Swapping antibody side chains against an NTF2 family protein

A lysine on a helix of the target, a nuclear transport factor 2 family protein from Sphingobacteriaceae, reaches toward both chains of the starting antibody Fv. Every structure and binding outcome here is a computer prediction, not a measurement.

Target: MKTAKYIVLKFIESLNREDFDAAHELLAKDMTFEGVLGSRNGSDSYIADMRKMKLKYNIKEVMTNGNHVAVFYCINMGGKEIFSAGWYHIENECISKFKVVFDPRPLLEAVEAKK

Starting Fv: VH: DVQLQESGPSLVKPSQTLSLTCSVTGDSITIYPWSWIRKFPGNRLEYMGYVYVNGNIGYNPSLKSRISITRDTSKNQYYLDLNSVTTEDTATYYCANYFNEYWGQGTLVTVSA VL: DIVLTQSPATLSVTPGNSVSLSCRASQSVRSVMHWYQQKSHESPRLLIKYATELHSGIPSRFRGRGRGTRFRLSINSVETEDFGMYFCQQAYSVLDTFGGGTKLEIK

Modelled complex:
């Protein structure tokens, strides 16, 4: 049986290397995500977003309590490093829900598209 | 609730830049991903590009050398620039949120000498 | 690019009858398929999101089903306001793509 910590770290590692199919396998089909910039219900909708956002995570600390995992990480979003905290819940060796918090103000400024 | 309205020229000459504005009312543009979509004569729809709330931008590879999508949150607007247009760029241009729940009315842009 | 093939290109139906429209993807899009109606001189109108989820304000006679590569939009007891174009769209890949459309017309 894989630990809750293993599941979450594998999920983040998969997102970092853009292996979205591997990341998808670690999510429950009916999982829920709550984020600062929006929420998603279901693994299909969450992974569709991740394929477009291509977030990169630099893990700072990981803490566990039973089937709960808290991760403090910097997320690279649009070229900015954003200190964030994620709270993951594991059921049946899959992520069943998680919430991410961070200060969104650096991301809400005007954006010019790169060519 | 949320309304999007495209504005810009209806006629552009070949080799010029097509510039369109999407004005959003009823909510802040900071809470939706945005996209530009065009419909060619003959009813073919083409997704042109998007910008997510996190600032990540993606373009249709066929347009990547010519397209730019930007936004100005203080004006609640986002923009499309398409450089070096040809008559093949004649289409109705729509702005929409990412989930395409809200669409603008569309603006026909004709590229002609 | 993920190619979406809609069939039939045109579907003629008498109001009150039921129809089913097909959309096939060149590779799996899981459940990330959306359906739109577009009438002449109007913007597209979202009907179904994520293959099966009826969008707010859309009549319950519309029903979506499918997963992977094969999707259908059903309209039970077609009404006169239902005639127009229907498009599927996948949003699974980085580049969204649309099907070529099905024209629903009065028989």
């Amino acid at each position: 049986m894989k630990t809750a910590k293993y599941i979450v770290l594998k999920f983040i590692e998969s997102l970092n290397r853009e292996d979205f199919d591997a990341a998808h396998e670690l999510l429950a089909k009916d999982m829920t995500f709550e984020g600062v910039l929006g929420s998603r219900n279901g693994s299909d909708s969450y992974i569709a977003d991740m394929r477009k956002m291509k977030l990169k995570y630099n893990i700072k600390e990981v803490m566990t309590n039973g089937n709960h995992v808290a991760v403090f990480y910097c997320i690279n979003m649009g070229g900015k490093e954003i200190f964030s905290a994620g709270w993951y819940h594991i059921e049946n060796e899959c992520i069943s829900k998680f919430k991410v918090v961070f200060d969104p103000r650096p991301l809400l400024e005007a954006v010019e598209a790169k060519k | 609730d949320v309304q999007l309205q495209e504005s810009g020229p209806s006629l552009v000459k070949p080799s010029q830049t097509l510039s369109l504005t999407c004005s959003v009312t009823g909510d802040s543009i900071t809470i939706y991903p945005w996209s530009w979509i065009r419909k060619f004569p003959g009813n073919r729809l083409e997704y042109m590009g998007y910008v997510y709330v996190n600032g990540n931008i993606g373009y249709n590879p066929s347009l990547k050398s010519r397209i730019s999508i930007t936004r100005d949150t203080s004006k609640n607007q986002y923009y499309l620039d398409l450089n070096s247009v040809t008559t093949e760029d004649t289409a109705t241009y729509y702005c929409a949120n990412y989930f395409n729940e809200y669409w603008g009315q569309g603006t026909l842009v004709t590229v002609s000498a | 690019d993920i190619v979406l093939t809609q069939s039939p290109a045109t579907l003629s139906v008498t109001p009150g009858n039921s129809v089913s429209l097909s959309c096939r993807a060149s590779q799996s899009v899981r459940s990330v398929m959306h359906w739109y109606q577009q009438k002449s001189h109007e913007s597209p109108r979202l009907l179904i999101k994520y293959a099966t989820e009826l969008h707010s304000g859309i009549p319950s006679r519309f029903r979506g089903r499918g997963r992977g590569t094969r999707f259908r939009l059903s309209i039970n007891s077609v009404e006169t306001e239902d005639f127009g174009m229907y498009f599927c769209q996948q949003a699974y890949s980085v580049l969204d793509t649309f099907g070529g459309g099905t024209k629903l017309e009065i028989k």

That lysine is Lys52. Antibody residues are marked VH or VL and numbered sequentially along each chain; unmarked residues are the target's. Each mutant is made from and compared with the best design so far, called the reference.

1. Q: Would a mutant with VH V53F, VL S31T and VL Y92W lose grip on the target? A: No, its predicted grip tightens greatly, and it becomes the reference. In CDR-L3, VL Tyr92 hydrogen-bonds to Asp21 and Arg51. The broader tryptophan gives up the Asp21 bond but lies against Asp44, Ile47, Ala48 and Arg51, bonding to the last through its backbone. VH Phe53 in CDR-H2 adds Met53 to the valine's Leu37 contact, while VL Thr31 in CDR-L1 preserves the serine's bonds to Asp44. Extra nonpolar contact plausibly helps, but the pose shifts and the swaps share the credit.

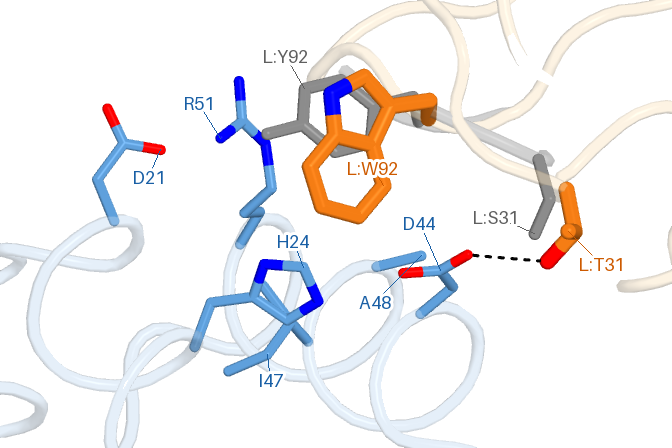
VL Y92W and VL S31T near Asp44, Ile47 and Arg51, with old side chains gray, new ones orange and target residues blue. Each close-up shows one of several predicted models, with close polar atoms joined by dashes; the description keeps to bonds found in a majority of the models.

2. Q: Is VL D96Y favourable or unfavourable for binding? A: Strongly unfavourable in the prediction, so the reference stays. VL Asp96 in CDR-L3 forms a salt bridge with Lys52. Tyrosine removes the charge and adds bulk, and either could be responsible. The mutant cannot be placed reliably on the target, so its contacts are unknown.

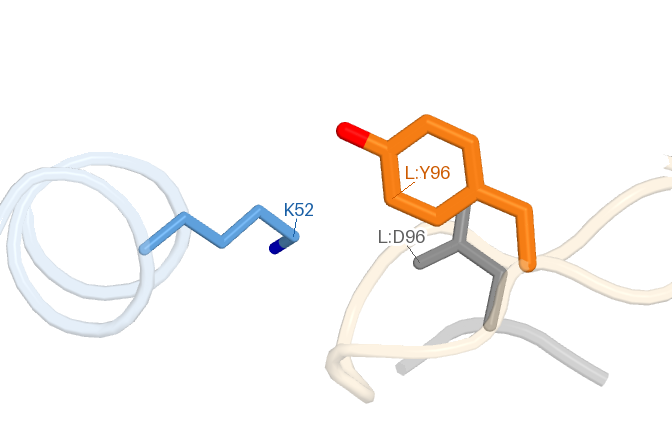
VL D96Y beside Lys52.

3. Q: Does the VL V94W mutant outperform the reference? A: No, predicted performance is on par, and the swap is dropped. Valine and tryptophan alike only graze Arg51 and Lys52 from this CDR-L3 position, and VL Trp92 loses contact with Ala48. The larger ring apparently finds nothing more to lie against.

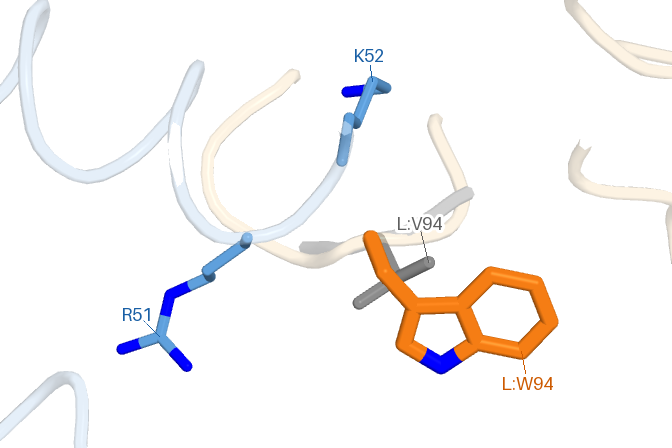
VL V94W with Arg51 and Lys52.

4. Q: Is VH Y52A positive, negative or null for affinity? A: Negative, by a large predicted margin, and it is discarded. VH Tyr52 in CDR-H2 hydrogen-bonds to Asp49 and rests its ring on Lys52 and Met53. Alanine makes no such bond and hardly reaches either residue. Nearby, VH Phe53 trades Leu37 for Leu55 and Met77, and VH Asn54 loses its backbone bond to Gly78. The tyrosine seems both to grip the helix and to position its own loop.

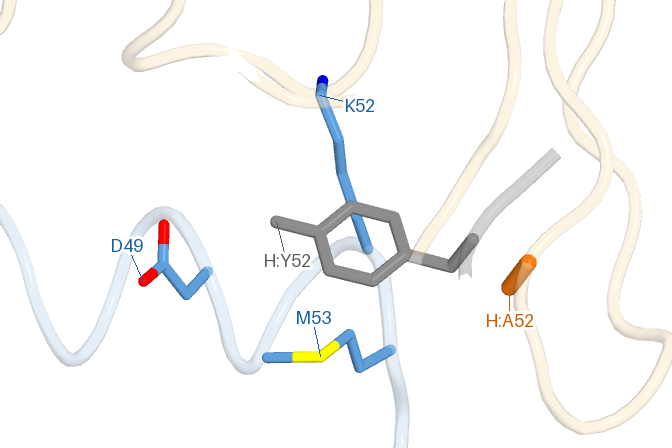
VH Y52A with Asp49, Lys52 and Met53.

5. Q: Suppose VH Y52V and VL D96S are introduced together. What happens to binding? A: It is predicted to weaken sharply, leaving the reference unchanged. Valine touches Lys52 but misses the tyrosine's other partners, Asp49 and Met53. The short, neutral serine loses the aspartate's salt bridge to Lys52 and finds no lasting contact. Both losses could matter, and this mutant cannot separate them.

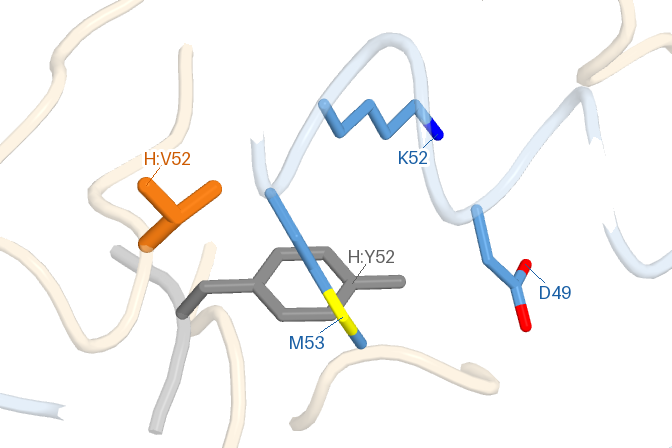
VH Y52V with Asp49, Lys52 and Met53.

6. Q: Are VH Y52F, VH Y98E and VL W92Y together a good or a bad idea? A: A bad idea, as predicted binding drops, and none is kept. Phenylalanine retains the ring contacts but has no hydroxyl for Asp49. In CDR-H3, VH Tyr98 bonds to Asp49 and touches Lys52; glutamate instead pairs with Arg40, at the price of bringing negative charge near Asp49. VL Tyr92 bonds to Arg51 but leaves Asp44, Ile47 and Ala48. The new salt bridge apparently cannot cover these combined costs.

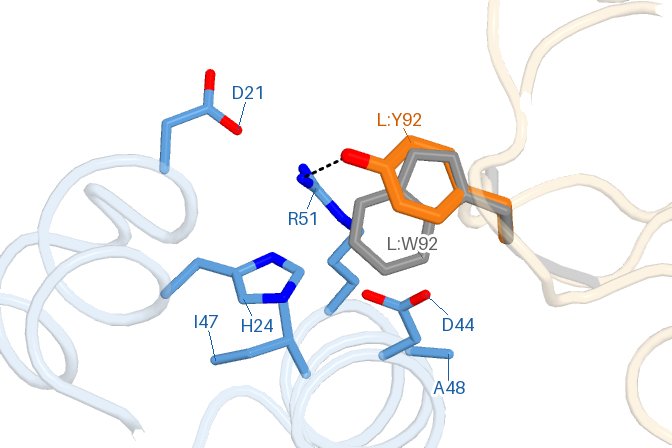
VL W92Y near Asp44, Ile47, Ala48 and Arg51.

7. Q: Would VH F53Y with VL T31N loosen the grip? A: Yes, the modelled grip loosens greatly, so the reference stands. The more polar ring at VH 53 leaves Leu37 and Met53 for Met77 and Gly78. VL Asn31 loses the threonine's hydrogen bonds and merely brushes Asp44. VH Tyr52 also lets go of Asp49, suggesting that these modest chemical changes disturb the wider fit.

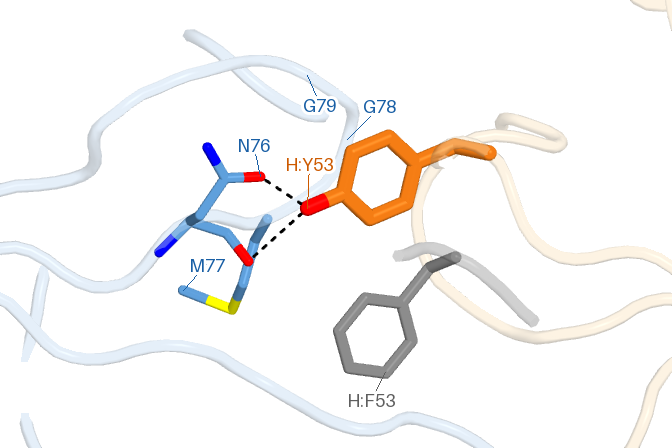
VH F53Y near Met77 and Gly78, with the old binder laid onto the new pose.

8. Q: Is VL V94E favourable or unfavourable? A: Favourable for predicted binding, and this mutant becomes the reference. Where valine only skims Arg51 and Lys52, glutamate reaches Lys54 and forms a salt bridge. VL Arg30 also gains one with Asp44. Since tryptophan brings no benefit here, this basic edge of the site appears to reward complementary charge more than size.

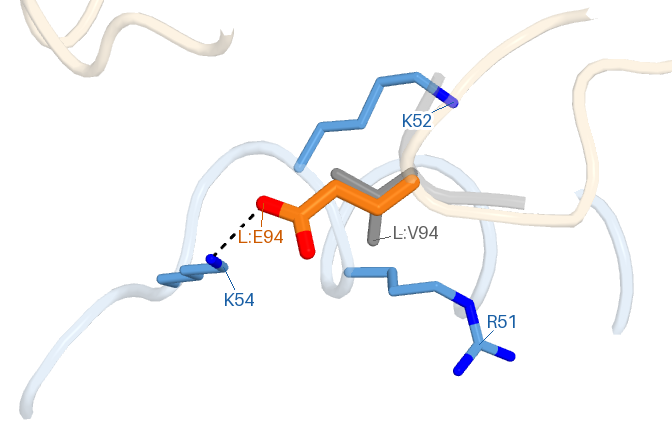
VL V94E with Arg51, Lys52 and Lys54.

9. Q: Does a mutant with VH N54E and VL T31Y outperform the reference? A: No, the two are predicted to be about level, and neither swap is kept. VH Asn54 in CDR-H2 bonds to the backbones of Met53 and Gly78 and touches Leu55 and Met77, whereas glutamate holds no lasting contact. VL Tyr31 exchanges the Asp44 bonds for bonds to the Asn41 and Ser45 backbones, and lies against Asp44 and Ser45. The pose moves, and gains may offset losses.

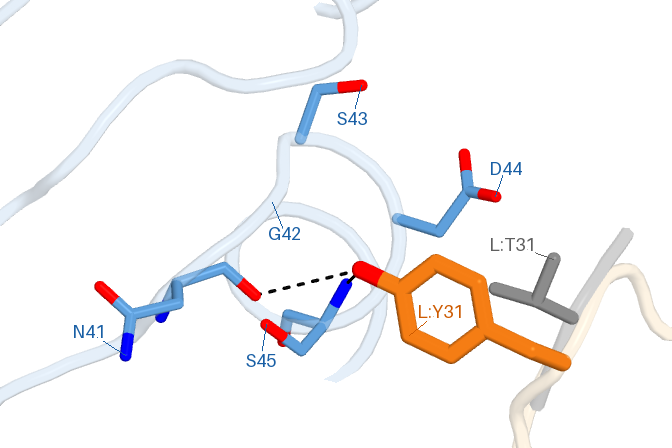
VL T31Y near Asn41, Asp44 and Ser45.

10. Q: Taken together, are VH Y50M, VH F53V and VL E94A positive, negative or null for affinity? A: Strongly negative, as computed, and all are discarded. Methionine at VH 50 in CDR-H2 touches Lys52, as the tyrosine does. VH Val53 keeps Met53 but trades Leu37 for Leu55 and Met77, and VL Ala94 cannot pair with Lys54. The pose shifts and VL Thr31 loses its bonds to Asp44. Undoing swaps from earlier gains plausibly hurts, though no single one can be blamed.

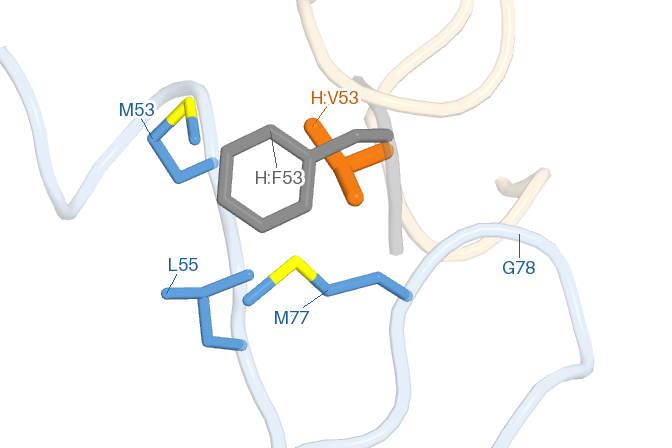
VH F53V near Met53, Leu55 and Met77, with the old binder laid onto the new pose.

11. Q: Suppose VH Y50D, VH Y98N and VL V32F are introduced. How does binding respond? A: It is expected to weaken greatly, and the reference holds. Both tyrosines flank Lys52, while VL Val32 in CDR-L1 sits against Asp44 and Ala48. The swaps strip aromatic rings from around the lysine and may crowd the helix with phenylalanine. With no dependable pose for the mutant, that explanation remains a guess.

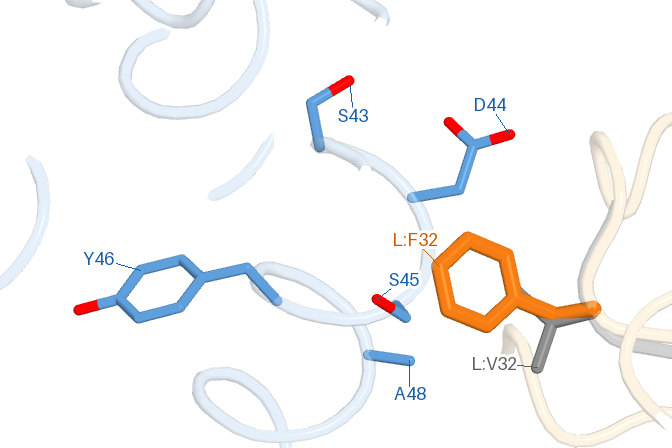
VL V32F near Asp44, Ser45 and Ala48, with the mutant laid onto the earlier design's pose.

12. Q: Is VH Y52Q with VL W92E a good or a bad idea? A: A bad one: predicted binding falls steeply, and both are dropped. Glutamine still touches Lys52 and Met53, but bonds to the Lys52 backbone instead of Asp49. VL Glu92 scarcely meets Arg51 and abandons the rest of the tryptophan's patch. The backbones of VL Ala91 and VL Ser93 also release Lys52. Flexible polar side chains seem poor substitutes for this pair of rings.

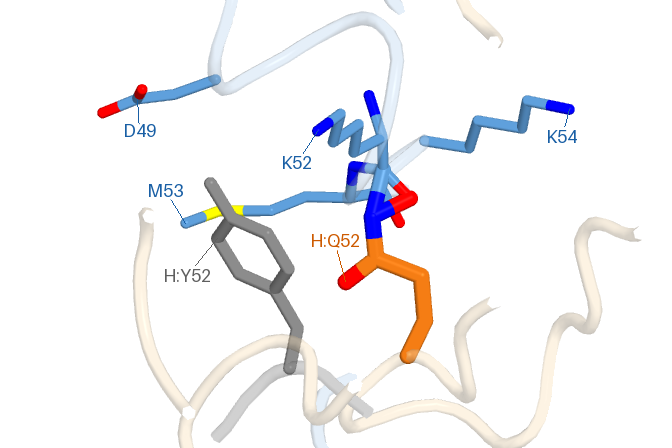
VH Y52Q with Asp49, Lys52, Met53 and Lys54.

13. Q: Would VH T30A with VL R30K cost the antibody grip? A: No, its predicted grip tightens, making this the new reference. In CDR-H1, alanine settles against Leu108, which the threonine hardly touches; a small nonpolar group may suit that leucine. In CDR-L1, lysine keeps the arginine's contact with Asp44 and adds His24, but loses the salt bridge. These contacts only partly explain the gain, and neither swap is tested alone.

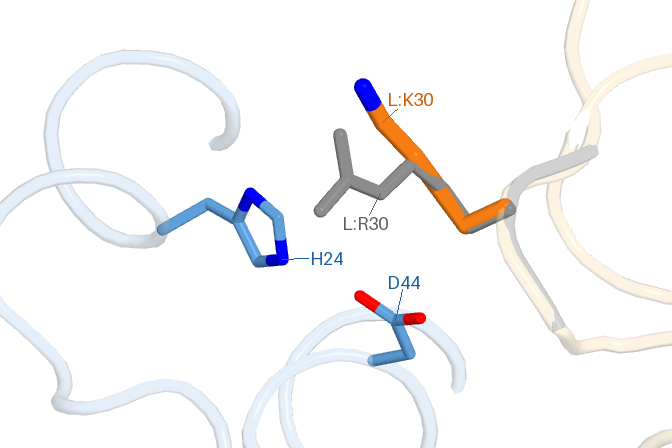
VL R30K with His24 and Asp44.

14. Q: Is VH N54S favourable or unfavourable? A: Neither; it looks neutral in the prediction and is not carried forward. Serine keeps the asparagine's bonds to the Met53 and Gly78 backbones but no longer reaches Leu55 or Met77. VL Ala91 and VL Ser93 lose their bonds to Lys52, while VH Asn56 and VL Trp92 pick up Lys54 and Ala48. Together with the glutamate mutant, this suggests a tolerant position.

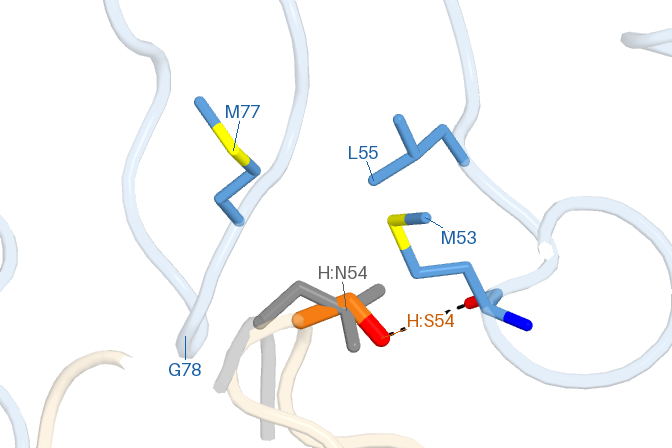
VH N54S with Met53, Leu55, Met77 and Gly78.

15. Q: Does a mutant with VH Y52K and VL T31R outperform the reference? A: No, it is predicted to underperform by far, and is set aside. Lysine at VH 52 keeps only Met53 of the tyrosine's partners and brings positive charge near Lys54. VL Arg31 retains the backbone bond to Asp44 but not the side-chain bond, and forms no salt bridge. The pose shifts and VH Phe53 leaves Leu37. Losing the tyrosine probably contributes, perhaps compounded by repulsion.

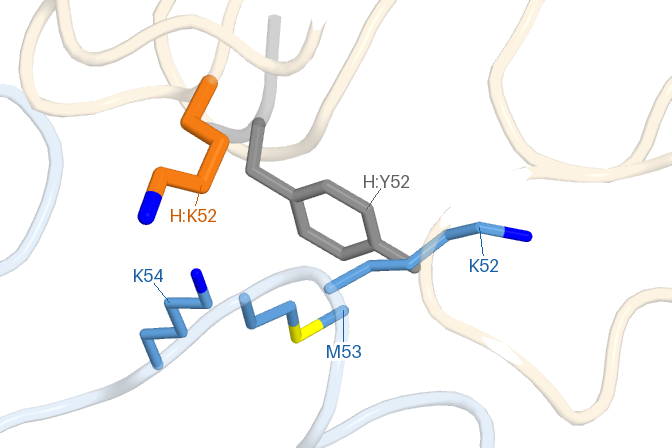
VH Y52K with Lys52, Met53 and Lys54, with the old binder laid onto the new pose.

The best design overall is mutant 13, carrying VH T30A and V53F with VL R30K, S31T, Y92W and V94E. Its interface is modelled confidently, and it is predicted to bind far better than the starting Fv.

Final Fv: VH: DVQLQESGPSLVKPSQTLSLTCSVTGDSIAIYPWSWIRKFPGNRLEYMGYVYFNGNIGYNPSLKSRISITRDTSKNQYYLDLNSVTTEDTATYYCANYFNEYWGQGTLVTVSA VL: DIVLTQSPATLSVTPGNSVSLSCRASQSVKTVMHWYQQKSHESPRLLIKYATELHSGIPSRFRGRGRGTRFRLSINSVETEDFGMYFCQQAWSELDTFGGGTKLEIK

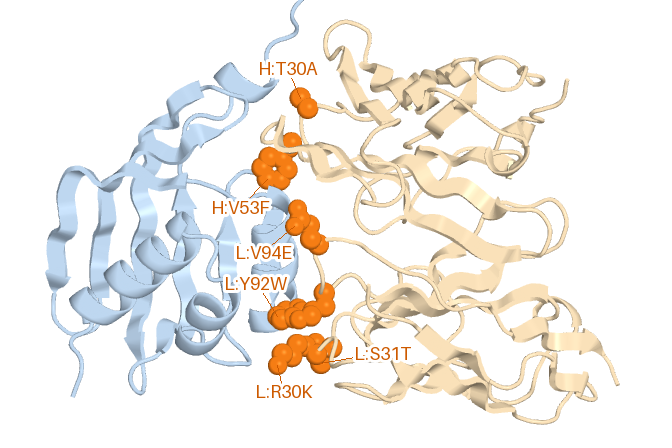
The final complex, with the target pale blue, the binder pale orange and side chains that differ from the start as orange spheres.

For this target, the predictions favour a binder centred on the helix from Asp44 to Met53. They favour tyrosine at VH 52, whose ring covers Lys52 and Met53 while its hydroxyl reaches Asp49, and acidic side chains at VL 96 and VL 94 for Lys52 and Lys54. With less certainty, because these positions change only alongside others, they favour tryptophan at VL 92 over Ile47 and Arg51, phenylalanine at VH 53 against Leu37 and Met53, and tyrosines at VH 50 and VH 98. The same caution applies to threonine at VL 31 and lysine at VL 30 beside Asp44, and to alanine at VH 30 beside Leu108. VH 54 has some freedom. The changes to avoid are replacing VH Tyr52, neutralising VL Asp96 and adding charge beside a like charge on the target, while bulk alone at VL 94 brings no predicted gain.